The target is a CARD domain-containing protein from Carangaria.

Target sequence: MASKNLASVRTDFIDSVSEPLLHKLLDKLLECKVVTQDELEDAGTQKTRADKARVVINTVLRKGPKACAALIAALCEEDQCLSTKLKLM

Starting nanobody, numbered sequentially along the chain: QVQLVESGGALVQPGGSLRLSCAASGFTDSFLLIRWYRQAPGKEREWVAGMLVNLNLTSYEDSVKGRFTISRDDARNTVYLQMNSLKPEDTAVYYCNVIGATDYWGQGTQVTVSS

Computed backbone of the complex, before any changes:
């Protein structure tokens, strides 16, 4: 259950993800049509790294299991070290 | 119709080995991630091992590292978990998980490590 899996690591994701990684994840999610251009721009308006991370993960969690699976896969592709630490990979 | 079916679970003595199989059928999209989870009686399901398919990279939970090996046979559309040096703490139902278009789960196979 990708939604439960992602929800369980929400705090650690927010605390650990870098701003460059967030940009890569958003690009991937837009490419896969998991997020819209408006959602990508909304994340981009956040003033802090942590708030941007919150918008990204909350948006994905709200959209359901397919979106959650896509974020997990994108994170594993972009940062294997963090993915292993979060036990997502 | 997508299905994952685990097999190979058994009763073994401590120090023994088992190989679990996860046969995949009905998939029309690529696997992105292949993972194994386990659930001991009265506990939450926990991550054991994973494989990022496109980069052929593997990762393992610390307690199984060096003892368990995840692998894949594309020709048979089957995922494996080789479990060596088994301990009573490894007793659990083992689940195969695949992330593709969404996440998919098998029904589980029971592994019991006891004297």
């Amino acid at each position: 259950m990708a939604s439960k899996n992602l929800a369980s690591v929400r705090t650690d994701f927010i605390d650990s993800v870098s701003e460059p990684l967030l940009h890569k994840l958003l690009d991937k999610l837009l490419e896969c049509k998991v997020v819209t251009q408006d959602e990508l721009e909304d994340a981009g308006t956040q003033k802090t790294r942590a708030d941007k991370a919150r918008v990204v993960i909350n948006t994905v969690l709200r959209k359901g299991p397919k979106a959650c699976a896509a974020l997990i896969a994108a994170l594993c592709e972009e940062d294997q070290c963090l993915s292993t630490k979060l036990k997502l990979m | 119709q997508v299905q994952l079916v685990e097999s190979g679970g058994a009763l073994v003595q401590p120090g023994g080995s088992l190989r679990l199989s996860c046969a995949a059928s009905g998939f029309t999209d690529s696997f992105l991630l292949i993972r194994w989870y386990r659930q001991a009686p009265g506990k939450e399901r926990e991550w054991v091992a994973g494989m990022l398919v496109n980069l052929n990279l593997t990762s393992y939970e610390d307690s199984v590292k060096g003892r368990f090996t995840i692998s894949r046979d594309d020709a048979r559309n089957t995922v494996y978990l080789q479990m060596n040096s088994l301990k009573p703490e490894d007793t659990a139902v083992y689940y195969c998980n695949v992330i593709g278009a969404t996440d998919y789960w098998g029904q589980g196979t029971q592994v019991t490590v006891s004297s």

All structures and effects described here come from a structure prediction model, not from measurement, and may not reflect real binding.

We begin with the starting nanobody as the template and make p.Ser59Lys in CDR2. The original serine rests against target Thr84 and hydrogen-bonds to the backbone of target Met89. This mutant is predicted to bind more tightly and becomes the template. Lysine gives up the hydrogen bond but lies against both target residues, while binder Leu57 gains contact with Met89 and binder Leu32 loses target Ala73. The likely benefit is a larger nonpolar surface against the methionine.

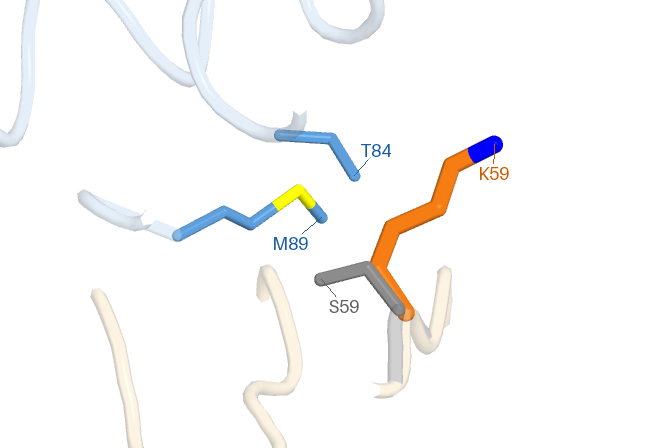
The p.Ser59Lys site beside target Thr84 and Met89, with the old side chain gray, the new one orange and target residues blue. In every panel, a dashed line is a polar contact in that particular model; the text goes by what most predictions agree on, which may be fewer bonds.

In CDR3, p.Ile99Leu replaces an isoleucine that touches target Ala69. The mutation likely disfavors complex formation strongly, and the template stays. The model cannot place the mutant reliably, so there are no new contacts to read. Moving the side-chain branch may upset the fit in this version of the loop.

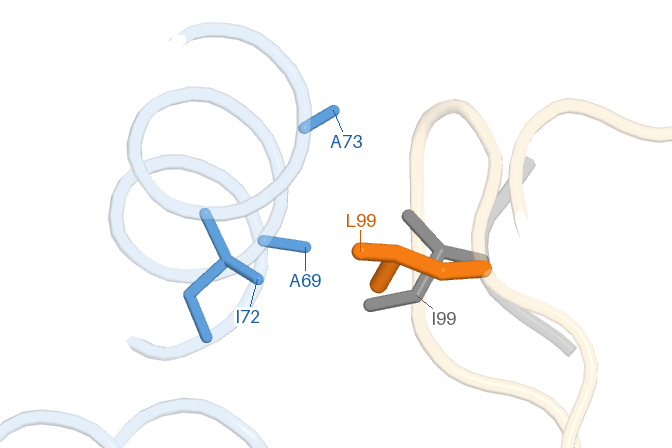
The p.Ile99Leu site with target Ala69, Ile72 and Ala73.

Next, p.Asn54Ser shortens a CDR2 residue that only grazes target Glu77 in the template. The serine form is predicted to perform better and is carried forward. Ser54 hydrogen-bonds to Glu77, and binder Leu32 recovers its contact with target Ala73. A short hydroxyl side chain appears to meet the carboxylate more comfortably than the longer amide does.

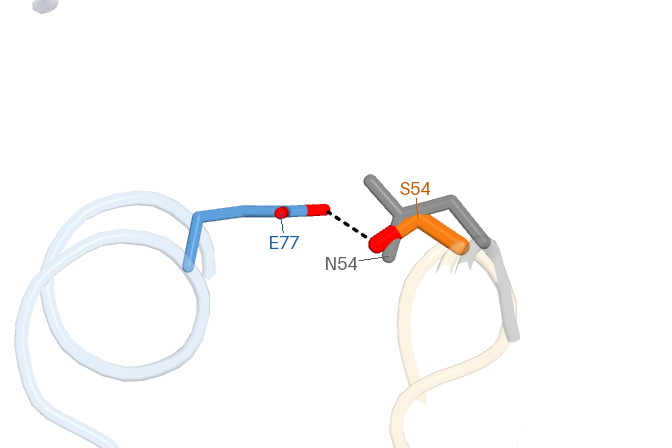
The p.Asn54Ser site with target Glu77.

The pair p.Leu57Trp + p.Ile99Val alters a CDR2 leucine lying against target Gln80 and the CDR3 isoleucine at target Ala69. Predicted binding is far weaker than the template's, and neither mutation is kept. No dependable binding arrangement emerges. Tryptophan may be too bulky, or valine too short, but we cannot separate the two.

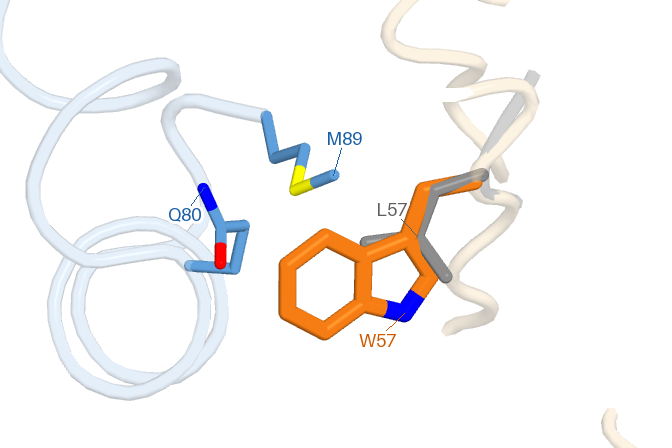
The p.Leu57Trp site with target Gln80 and Met89, the mutant overlaid on the template's pose.

With p.Gly100Ser, we change a CDR3 glycine that has no steady contact with the target. The mutation likely favors complex formation and joins the template. Serine makes no steady contact either, but neighboring binder Ile99 now reaches target Ile72. The effect is probably indirect: serine allows fewer backbone conformations than glycine and may steady the loop.

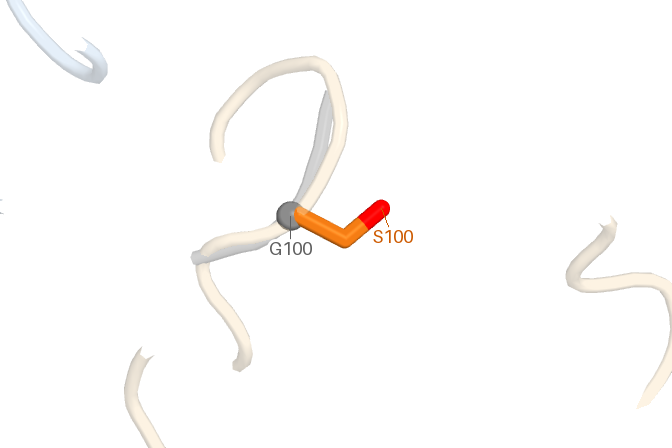
The p.Gly100Ser site, with no target residue close enough to be drawn.

Now consider p.Ile99Leu + p.Thr102Asp, both in CDR3. Ile99 sits against target Ala69 and Ile72, and Thr102 against target Lys66. This form is expected to outperform the template, and both mutations are adopted. Leu99 keeps the isoleucine's partners, while Asp102 hydrogen-bonds to the backbone of target Ala2 and touches target Pro65.

The surroundings shift too. Binder Asp29 forms a salt bridge with target Lys66, binder Ala101 makes a backbone-to-backbone hydrogen bond with that lysine, and binder Leu32 reaches target Ala69. Meanwhile, binder Arg35 and Tyr37 lose their hydrogen bonds to target Asn5, and binder Leu33 leaves target Ile72. Recall that Leu99 alone fared badly before Ser54 and Ser100 were present. Its effect seems to depend on context, and neither mutation can take sole credit here.

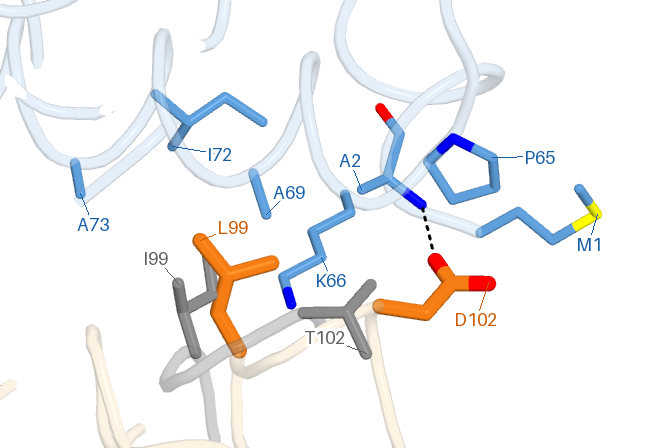
The p.Ile99Leu + p.Thr102Asp sites with target Met1, Ala2, Pro65, Lys66, Ala69, Ile72 and Ala73.

The mutation p.Ala101Asp puts an acid on the CDR3 residue whose backbone bonds to that of target Lys66. The mutant is predicted to bind about as tightly as the template, which we retain. The backbone bond survives, and aspartate touches the lysine without forming a salt bridge. Bringing opposite charges close together does not guarantee a gain.

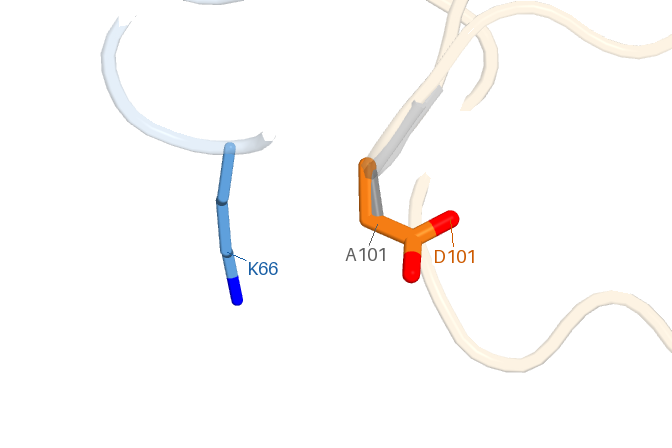
The p.Ala101Asp site with target Lys66.

In CDR1, p.Ser30Pro replaces a serine with no lasting target contact. It likely leaves complex formation unaffected and is not adopted. Proline also stays clear of the target, and the loop apparently accommodates its rigid ring.

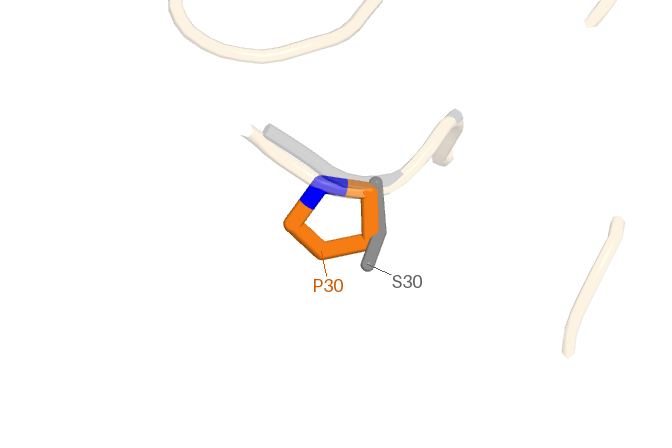
The p.Ser30Pro site, with no target residue near enough to show.

Back in CDR3, p.Leu99Met + p.Ser100Asn changes the leucine against target Ala69 and Ile72 and a serine that just brushes Ala69. In the prediction, this form performs far worse than the template and is set aside. Methionine keeps both partners and adds target Ala2, while asparagine skims Ala2 and Ala69. Binder Leu57 and Ala101 pick up target Met89 and Pro65, respectively. However, the salt bridge from binder Asp29 disappears, along with the hydrogen bonds from binder Ala101 and Asp102. The longer side chains may displace the loop, trading well-aligned polar bonds for less useful contact.

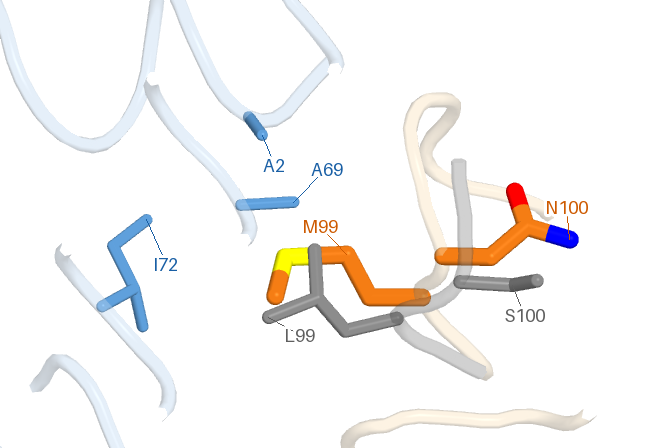
The p.Leu99Met + p.Ser100Asn sites with target Ala2, Ala69 and Ile72.

The reversion p.Lys59Ser removes the lysine lying against target Met89. Binding is predicted to be weaker, so the template keeps lysine. Serine hardly reaches the methionine, which supports the idea that this position needs more nonpolar surface than serine offers.

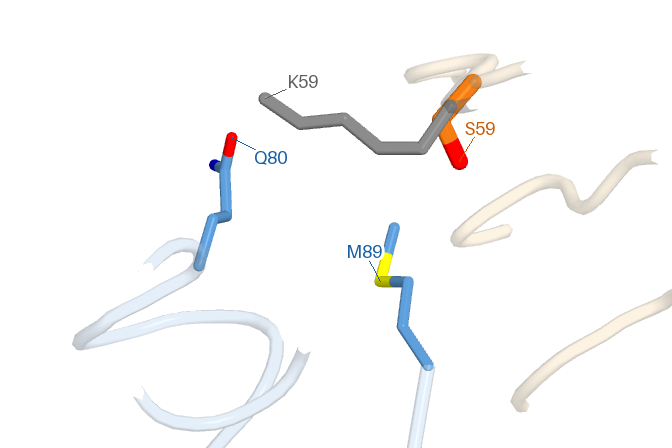
The p.Lys59Ser site with target Gln80 and Met89.

In p.Leu32Ile + p.Lys59Leu, the outgoing CDR1 leucine covers target Ala69 and Ala73, and the lysine meets target Met89. The pair likely disfavors complex formation to a large degree, and the template stands. Both replacements keep the same partners, so the contacts do not explain the drop, and we cannot assign it to either mutation.

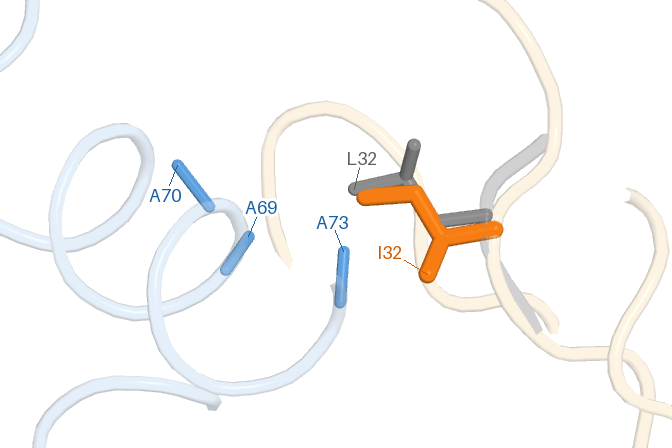
The p.Leu32Ile site with target Ala69, Ala70 and Ala73.

The combination p.Asp29Ser + p.Lys59Ser changes the CDR1 aspartate paired with target Lys66 and the lysine at target Met89. Its predicted performance is far below the template's, and it is dropped. Ser29 has no steady partner, and Ser59 makes only a glancing contact with Met89. Because the reversion alone costs less, the additional loss probably reflects the missing salt bridge.

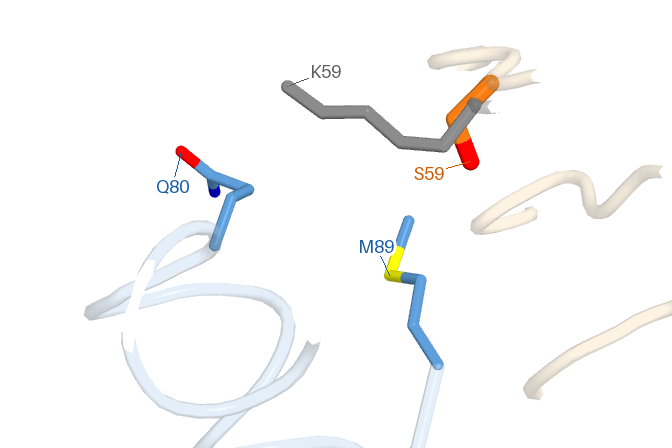
The p.Lys59Ser site of this double mutant, with target Gln80 and Met89.

Within CDR2, p.Leu55Lys + p.Lys59Ser replaces a leucine that lightly touches target Glu77 and Gln80, and again the lysine at target Met89. This mutant is expected to bind less tightly, leaving the template unchanged. Lys55 only grazes Glu77, with no salt bridge, while Ser59 does contact Met89 here. The result resembles the reversion alone, suggesting that the new positive charge contributes little.

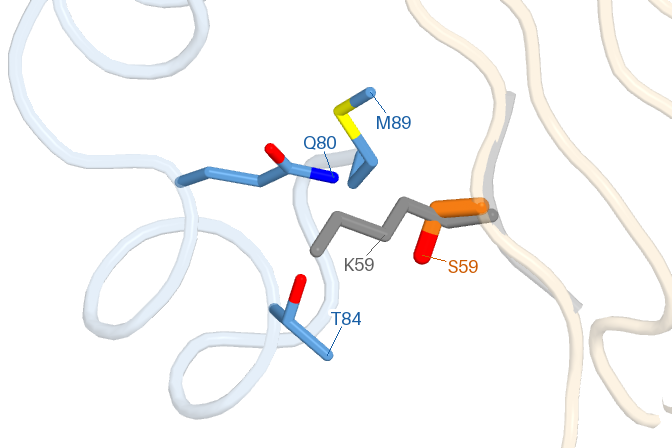
The p.Lys59Ser site with target Gln80, Thr84 and Met89.

Now take p.Ala101Val + p.Asp102Tyr in CDR3. Ala101 bonds to the backbone of target Lys66, and Asp102 bonds to that of target Ala2 while touching target Pro65. These mutations likely disfavor the complex strongly and are not kept. Valine and tyrosine still touch Lys66 and Pro65, respectively, but both hydrogen bonds are lost, as is the salt bridge from binder Asp29. A new bond from binder Asp103 to the backbone of target Met1 does not appear to compensate. The added bulk probably disturbs the polar network around Lys66.

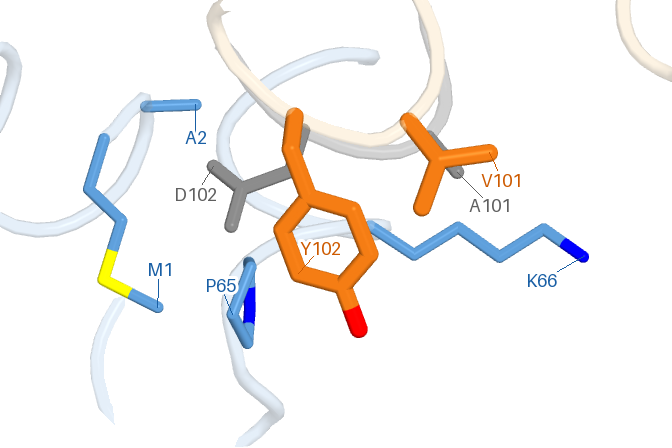
The p.Ala101Val + p.Asp102Tyr sites with target Met1, Ala2, Pro65 and Lys66.

The mutation p.Asn56Ser affects a CDR2 asparagine with no consistent target partner. The serine form is predicted to perform on a par with the template, which remains in place. Serine finds no partner either, as we might expect when one small polar residue replaces another outside the contact surface.

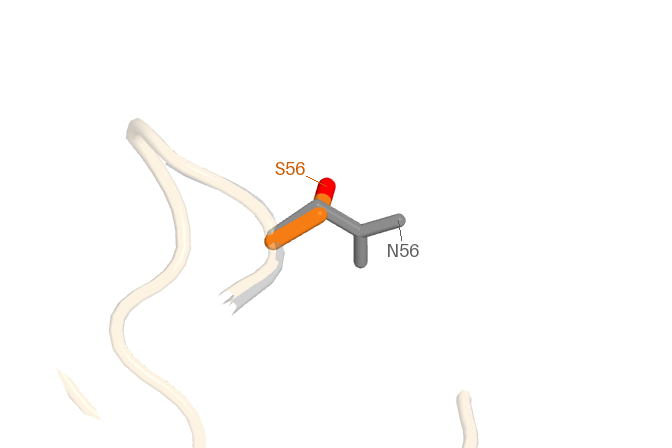
The p.Asn56Ser site, with no target residue within drawing range.

With p.Lys59Val, we again replace the lysine against target Met89. Predicted binding is about the same, and the template retains lysine. Valine maintains the contact without any charge, so nonpolar contact is probably what lysine supplies here.

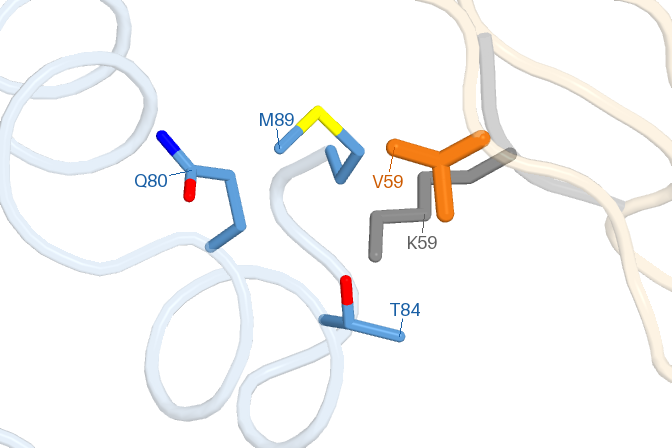
The p.Lys59Val site with target Gln80, Thr84 and Met89.

In p.Arg35Gly + p.Leu55Pro, the original arginine hydrogen-bonds to the backbone of target Leu88 and lies against target Met89, while the leucine skims target Glu77 and Gln80. The pair likely disfavors complex formation severely and is rejected. The model finds no trustworthy placement for this mutant. Glycine removes a long contacting side chain and proline may distort CDR2, so either could be responsible.

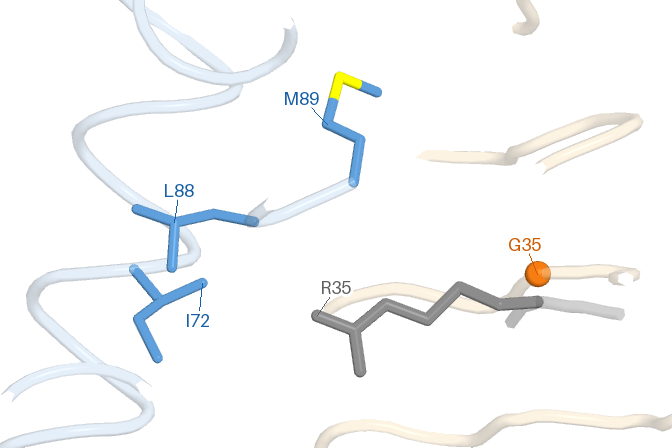
The p.Arg35Gly site with target Ile72, Leu88 and Met89.

The best design overall is therefore the template carrying p.Asn54Ser + p.Ser59Lys + p.Ile99Leu + p.Gly100Ser + p.Thr102Asp. It is predicted to bind far better than the starting nanobody, with a confidently modelled interface.

Final sequence: QVQLVESGGALVQPGGSLRLSCAASGFTDSFLLIRWYRQAPGKEREWVAGMLVSLNLTKYEDSVKGRFTISRDDARNTVYLQMNSLKPEDTAVYYCNVLSADDYWGQGTQVTVSS

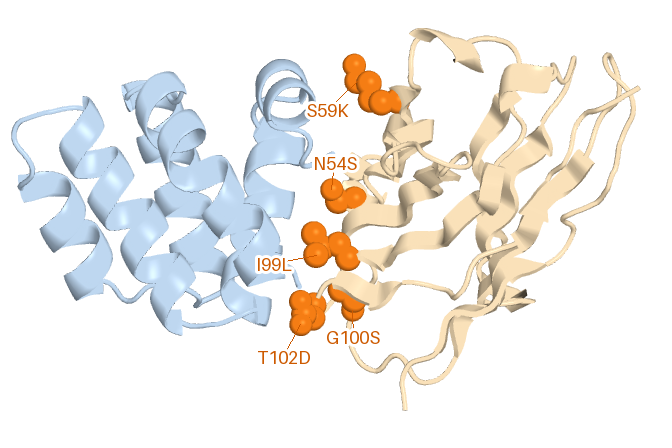
The whole final complex, with the target pale blue, the binder pale orange and side chains that differ from the start as orange spheres.

What does this target want from a binder? The predictions favor nonpolar cover for its helical surface: binder Leu32 and Leu99 over target Ala69, Ile72 and Ala73, and binder Leu33 and Leu52 at target Cys76, with binder Leu57 beside target Gln80. Target Met89 is enclosed by binder Leu33, Arg35, Trp47 and residue 59, where lysine or valine does better than serine.

Around this surface, the predictions favor well-placed polar groups: an acid at binder position 29 for target Lys66, serine at binder position 54 for target Glu77, and a CDR3 whose Ala101, Asp102 and Asp103 hydrogen-bond to target Lys66, Ala2 and Asn5, respectively. Serine is preferred to glycine at binder position 100, while binder positions 30 and 56 tolerate the changes tried.

The predictions argue against losing the Lys66 salt bridge, returning to serine at binder position 59, or making the paired enlargements tried at binder positions 99 to 102. Changes at binder Leu32, Arg35 and Leu57 also call for caution, although each was tried only alongside another mutation.